Nanobody mutations against a DUF5655 domain-containing protein

The target is a DUF5655 domain-containing protein from Balneolaceae.

Target sequence: MGTNEEALSTAIQKLRNNLSDIARVQEWADFMGYEDPKTFGEKFHQHYNVRPHRAMVYIRLKSVARYLRDPEDYSNHHIARVHSFPGEKALNNFTNYHTGYCPTDLKTMPEEQVHALLEKLGSKIRE

Starting nanobody, numbered sequentially along the chain: QVQLQESGGGLVQAGGSLRLSCAASGTTFDFDQMGWYRQAPGKERELVAGITFFRRTYYADSVKSRFTISRDNAKNTVYLQMNSLKPEDTAVYYCAARDFLIGGEDYWGQGTQVTVSS

Predicted complex (target, then binder):
Amino acid sequence: MGTNEEALSTAIQKLRNNLSDIARVQEWADFMGYEDPKTFGEKFHQHYNVRPHRAMVYIRLKSVARYLRDPEDYSNHHIARVHSFPGEKALNNFTNYHTGYCPTDLKTMPEEQVHALLEKLGSKIRE
Amino acid sequence: QVQLQESGGGLVQAGGSLRLSCAASGTTFDFDQMGWYRQAPGKERELVAGITFFRRTYYADSVKSRFTISRDNAKNTVYLQMNSLKPEDTAVYYCAARDFLIGGEDYWGQGTQVTVSS
Repeated sequence: MGTNEEALSTAIQKLRNNLSDIARVQEWADFMGYEDPKTFGEKFHQHYNVRPHRAMVYIRLKSVARYLRDPEDYSNHHIARVHSFPGEKALNNFTNYHTGYCPTDLKTMPEEQVHALLEKLGSKIRE
Repeated sequence: QVQLQESGGGLVQAGGSLRLSCAASGTTFDFDQMGWYRQAPGKERELVAGITFFRRTYYADSVKSRFTISRDNAKNTVYLQMNSLKPEDTAVYYCAARDFLIGGEDYWGQGTQVTVSS
């Protein structure tokens, strides 16, 4: 039986460390040792007061923004790969859908604006 | 579990320098904000300096140009370089970190005493 479930307090770091392998809540639940993703999702919501899919969006978007602005100047192909996107188009659709900005905009906008965007998104997903 | 541990406090003469460190235990931490607060006896805790994960820095007016905050992501550590210290900088200095996903001030250190003698 699946009795090796990890504590929910570790769930956010688990996702941050495995963004290239966790694209969906089911996979997140698997990494946490849950046999039933519905049970994981319910416990996650009880613990954080945020639905797991919404938390995934925030965590993934923040990591994408960090990669886009990194001095290493990673390619969009590389960023898509390490964030579990099938390609650059999926990365572009993700940023546009959730922020209204394309990857180029997120790369080049003032840091203050990115910070405000993330603060606003964090507040919105907790509604 | 995430914990913040301050170090580097102590007694120093006015005009001197100290470097505070705050280490976050755990794996990679991606806090939206990290910073330093201070509380002198009989006073409310006040912001001293903050830094975002995008390297934007903030400073209280009273410490501007004298203090520098920096961040070392490889060590999960934030630093406060304090130069030209004055007796009025005497306080307990607390490290804090905030994650916008969770909201509010999420994590606090235990504090480290800084005492500046004339």

All structures and outcomes here are computed, not measured, and real binding may differ.

What does p.Asp32Glu in CDR1 do to the starting nanobody?

Prediction: The mutant is a better predicted binder and becomes the template for further mutations. Glu32 keeps the aspartate's hydrogen bond to target Tyr58 and salt bridge with target Lys62, and also packs against both. The extra methylene probably adds contact while preserving the charge. Elsewhere, binder Asp30 and Arg98 gain salt bridges with target Lys62 and Glu119, respectively.

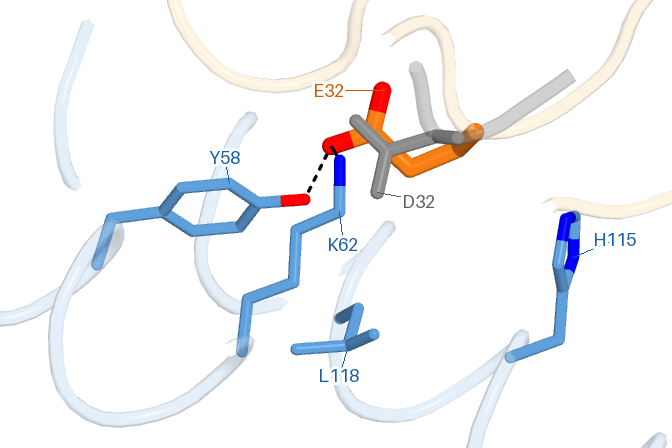
p.Asp32Glu with target Tyr58, Lys62, His115 and Leu118; the old side chain is gray, the new one orange and the target's residues blue. Throughout, dashed lines are the polar contacts of just the one model drawn; the discussion ignores those that don't recur across predictions.

How does p.Phe100Tyr in CDR3 compare with that template?

Prediction: It is a better predicted binder, and Tyr100 is carried forward. The ring still lies against target Tyr58, His115, Leu118 and Glu119, and the backbone still hydrogen-bonds to target Arg126. Tyrosine adds a hydrogen bond to His115, which suggests that its hydroxyl finds a partner without disturbing the ring's fit.

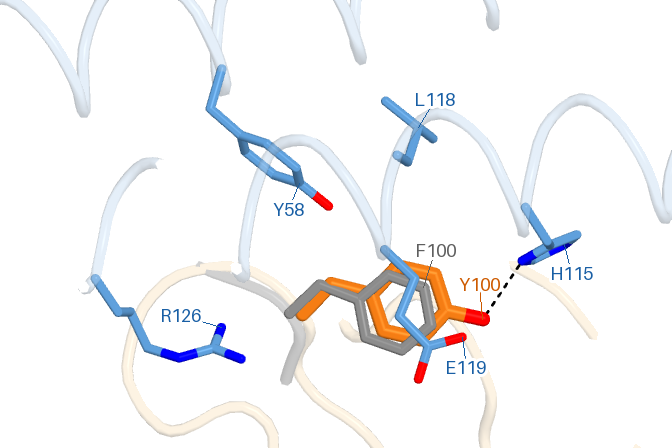
p.Phe100Tyr with target Tyr58, His115, Leu118, Glu119 and Arg126.

What happens with p.Asp30Trp in CDR1?

Prediction: This gives a much poorer predicted binder, and Asp30 stays. The aspartate forms salt bridges with target Lys62 and Arg66, which a bulky, neutral indole cannot do. The mutant cannot be placed on the target reliably, so lost charge and added bulk are both only possible causes.

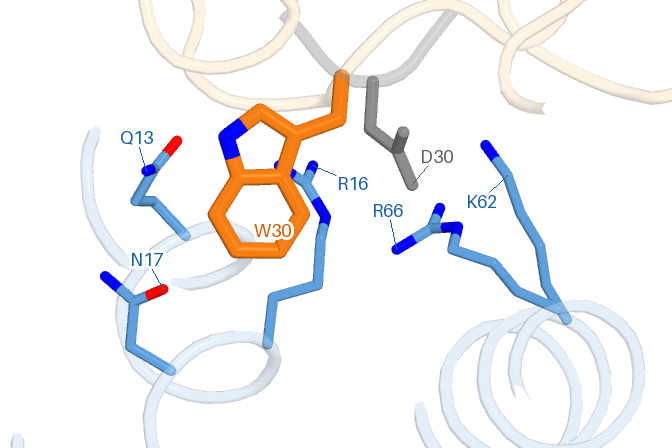
p.Asp30Trp, laid onto the template's pose, with target Gln13, Arg16, Asn17, Lys62 and Arg66.

What is the effect of p.Glu32Met in CDR1?

Prediction: The mutant is a much poorer predicted binder, so the template keeps Glu32. Its binding mode is uncertain. Methionine is about as long as glutamate but has no carboxylate for target Tyr58 and Lys62, implying that length alone does not suffice here.

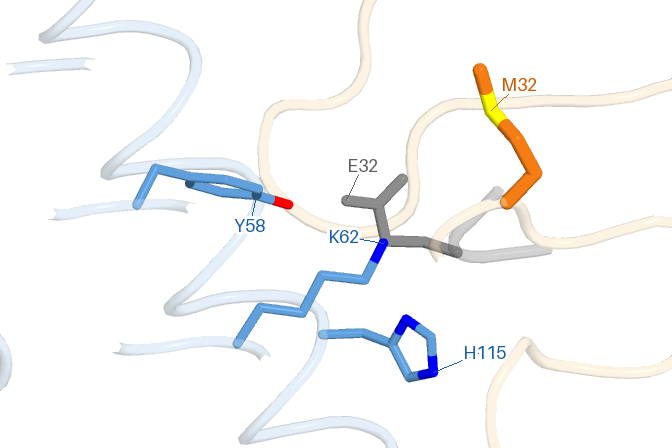
p.Glu32Met, laid onto the template's pose, with target Tyr58, Lys62 and His115.

And p.Arg56Ser in CDR2?

Prediction: A better predicted binder results, and it becomes the template. Arg56 only rests against target Glu111, with no salt bridge in the outgoing template, whereas Ser56 hydrogen-bonds to it. A short hydroxyl side chain may serve this carboxylate better than a long, flexible one. Nearby, binder Phe54 gains contact with target His115.

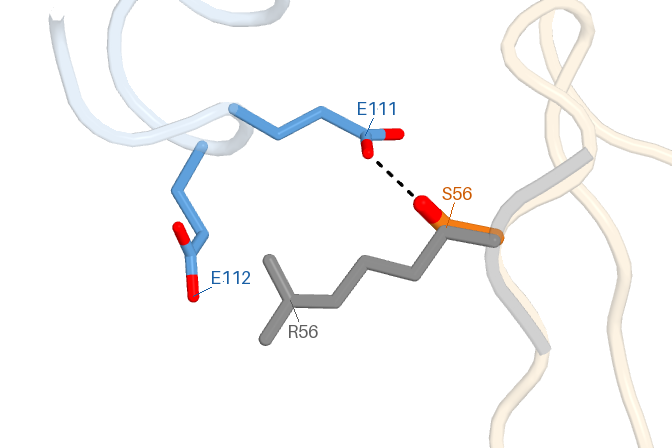
p.Arg56Ser with target Glu111 and Glu112.

How does p.Phe54Trp in CDR2 fare?

Prediction: It is a much poorer predicted binder and is dropped. Phe54 touches target Ala65, Arg66 and Arg69 on one side and Glu111, Val114 and His115 on the other. Trp54 keeps the second group and reaches target Leu118, but loses the first, while binder Phe53 loses target His115 and Leu118. The larger ring apparently cannot sit where the phenyl does.

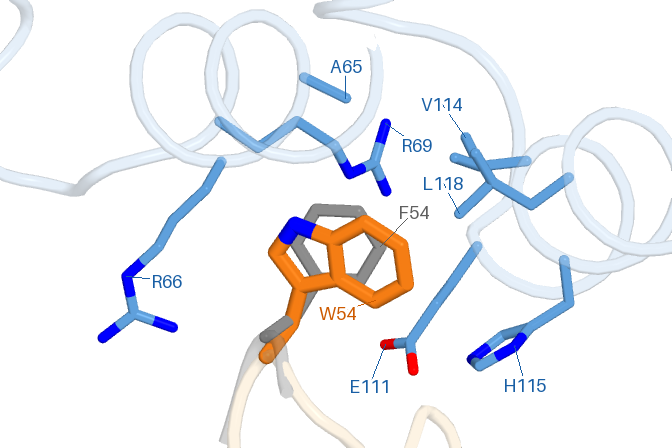
p.Phe54Trp with target Ala65, Arg66, Arg69, Glu111, Val114, His115 and Leu118.

What follows from p.Thr52Gln in CDR2?

Prediction: The result is a poorer predicted binder, leaving Thr52 in place. Threonine hydrogen-bonds to target Glu111 and sits against target His115. Glutamine keeps the packing but bonds to His115 instead, and binder Leu101 loses its backbone hydrogen bond to target Arg126. The longer side chain may nudge the nanobody out of position.

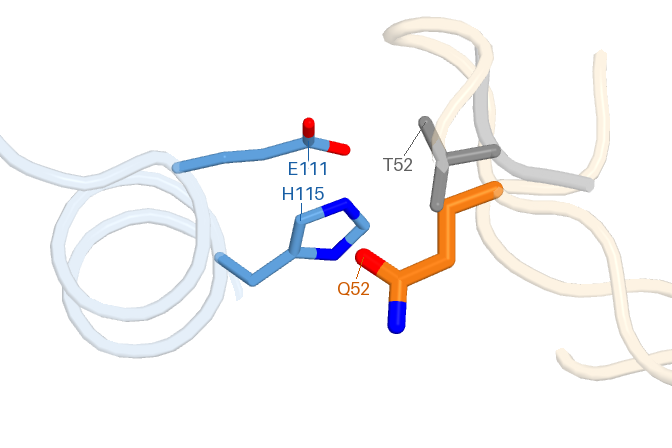
p.Thr52Gln with target Glu111 and His115.

What does p.Gly103Ser in CDR3 change?

Prediction: This mutant is a better predicted binder and takes over as the template. Gly103 only grazes target Arg126, while Ser103 hydrogen-bonds to it through the backbone. Glycine makes that bond in some other variants, so serine may simply steady the loop. Binder Thr28 also gains a hydrogen bond to the backbone of target Ser9.

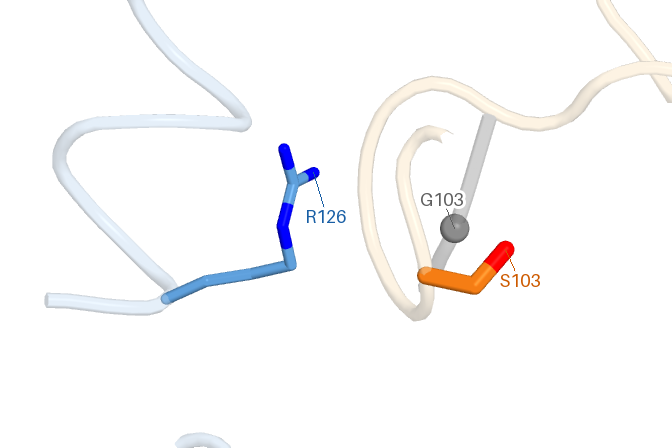
p.Gly103Ser with target Arg126.

Where does p.Phe54Asn in CDR2 leave the design?

Prediction: It makes a much poorer predicted binder, and Phe54 is retained. No dependable pose emerges. A small polar amide probably cannot replace the ring's packing against target Ala65, Arg66, Arg69, Glu111 and Val114. Together with the tryptophan result, this suggests a site that needs a nonpolar side chain of the right size.

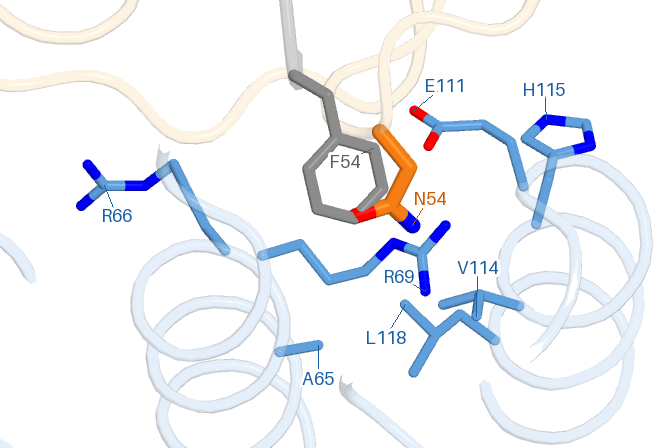
p.Phe54Asn with target Ala65, Arg66, Arg69, Glu111, Val114, His115 and Leu118.

What about p.Phe29Asn in CDR1?

Prediction: The mutant is about as good a predicted binder as the template, which is kept. Phe29 packs against target Ile12 and Tyr48, while Asn29 merely brushes target Ile12 and Arg16. The contacts do not explain why losing this packing costs so little.

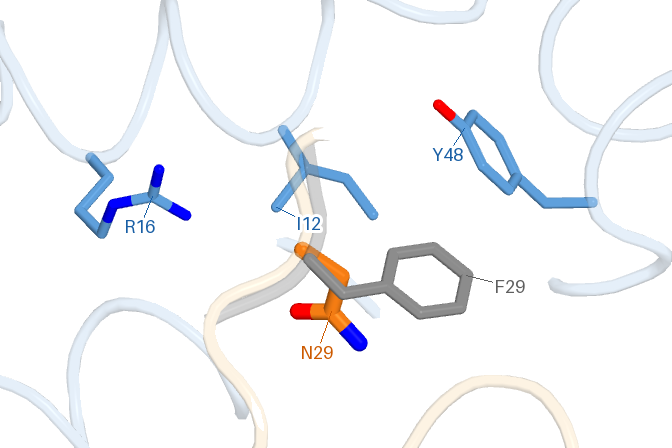
p.Phe29Asn with target Ile12, Arg16 and Tyr48.

How does the design respond to p.Ser56Tyr in CDR2?

Prediction: It becomes a much poorer predicted binder, so Ser56 remains. Tyr56 leans on target Glu111 and Glu112 but lacks serine's hydrogen bond. In CDR1, binder Thr28 loses its contacts with target Ser9, Gln13 and Arg16, suggesting that the ring shifts the whole nanobody. As with arginine, a large residue seems less suitable here than serine.

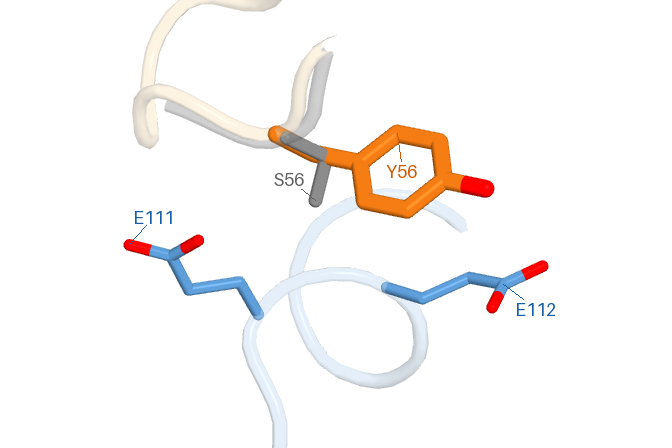
p.Ser56Tyr with target Glu111 and Glu112, the template laid onto the mutant's pose.

What comes of p.Thr28Ser in CDR1?

Prediction: It is neither a better nor a poorer predicted binder to any clear degree, and Thr28 stays. Both residues hydrogen-bond to target Ser9, Gln13 and Arg16 and pack against Gln13. Threonine's methyl group therefore looks dispensable.

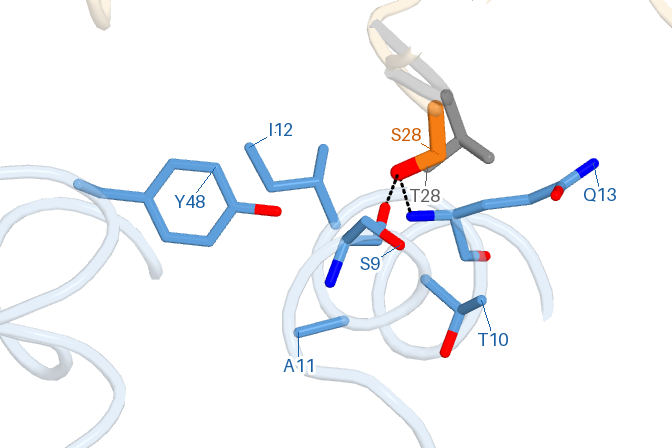
p.Thr28Ser with target Ser9, Thr10, Ala11, Ile12, Gln13 and Tyr48.

What is the outcome of p.Tyr100Ala in CDR3?

Prediction: The alanine mutant is a poorer predicted binder and is not kept. Its backbone still bonds to target Arg126, but the packing against target Tyr58, His115, Leu118 and Glu119 disappears, along with the hydrogen bond to His115. Binder Ser103 also lets go of Arg126. A methyl group is probably too small to fill this site.

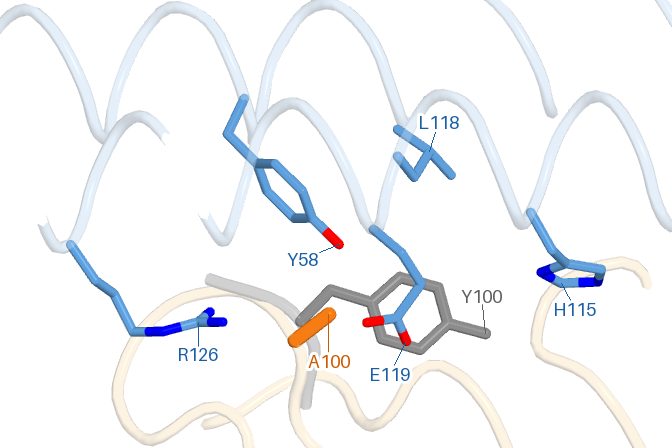
p.Tyr100Ala with target Tyr58, His115, Leu118, Glu119 and Arg126.

And p.Tyr100Pro at the same CDR3 position?

Prediction: Proline gives a much poorer predicted binder, and the template is unchanged. Pro100 touches only target Gly122, losing all of tyrosine's contacts, including the backbone bond to target Arg126 that alanine preserves. Binder Thr28 also loses its hold on target Ser9, Gln13 and Arg16. Proline's constrained backbone may reshape the loop and displace the nanobody.

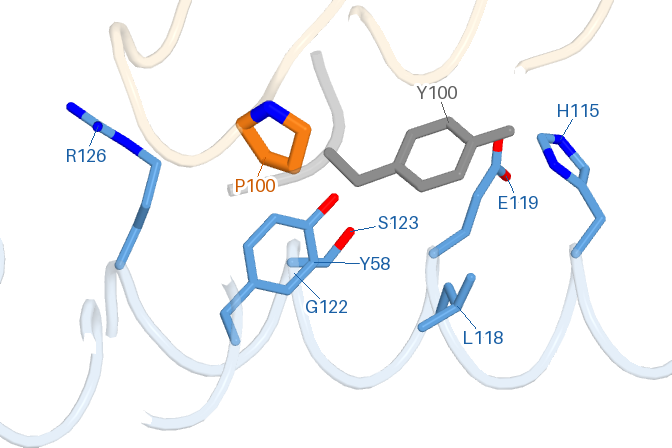
p.Tyr100Pro with target Tyr58, His115, Leu118, Glu119, Gly122, Ser123 and Arg126.

How does p.Tyr100Phe in CDR3 compare with the template?

Prediction: Restoring the original residue yields a poorer predicted binder, so Tyr100 stays. Phe100 still packs against target Tyr58, Leu118 and Glu119 and keeps the backbone bond to target Arg126, but it loses both the hydrogen bond and the packing with target His115. This again points to a role for the hydroxyl.

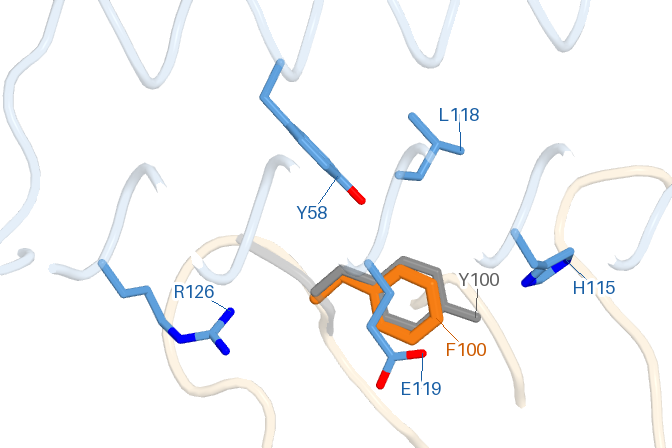
p.Tyr100Phe with target Tyr58, His115, Leu118, Glu119 and Arg126.

Which design is best overall?

Prediction: The nanobody carrying p.Asp32Glu + p.Arg56Ser + p.Phe100Tyr + p.Gly103Ser ranks highest. It is a much better predicted binder than the starting design, and its interface is modelled with confidence.

Final sequence: QVQLQESGGGLVQAGGSLRLSCAASGTTFDFEQMGWYRQAPGKERELVAGITFFRSTYYADSVKSRFTISRDNAKNTVYLQMNSLKPEDTAVYYCAARDYLISGEDYWGQGTQVTVSS

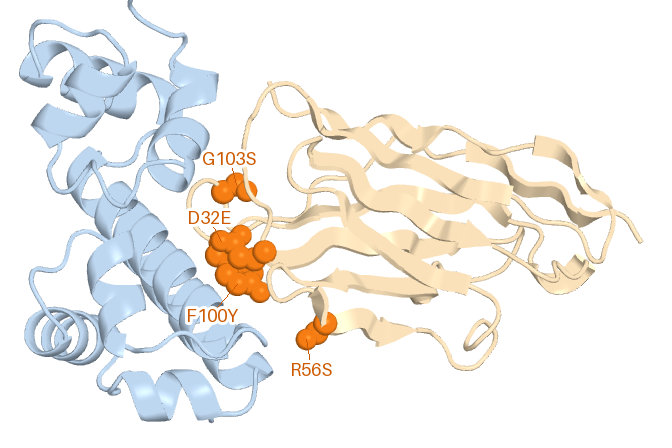
The whole final complex, with the target pale blue, the nanobody pale orange and the side chains that differ from the start as orange spheres.

What does this target want from a binder?

The predictions favor acidic side chains at binder positions 30 and 32, facing target Lys62, with glutamate preferred at 32. They favor phenylalanine at binder position 54, between target Ala65 and Val114, and tyrosine at 100, where it packs against target Tyr58 and Leu118 and bonds to His115. Short hydroxyl residues, binder Thr52 and Ser56, suit target Glu111, and binder Ser103 supports a backbone bond to target Arg126. Binder Phe53, Leu101 and Ile102 add nonpolar packing but are untested, while position 28 tolerates serine and 29 tolerates asparagine.

On the binder, the predictions argue against replacing the acids at 30 and 32 with hydrophobic residues, putting longer or bulkier side chains at 52, 54 or 56, and removing the aromatic rings at 54 or 100, especially by placing proline at 100.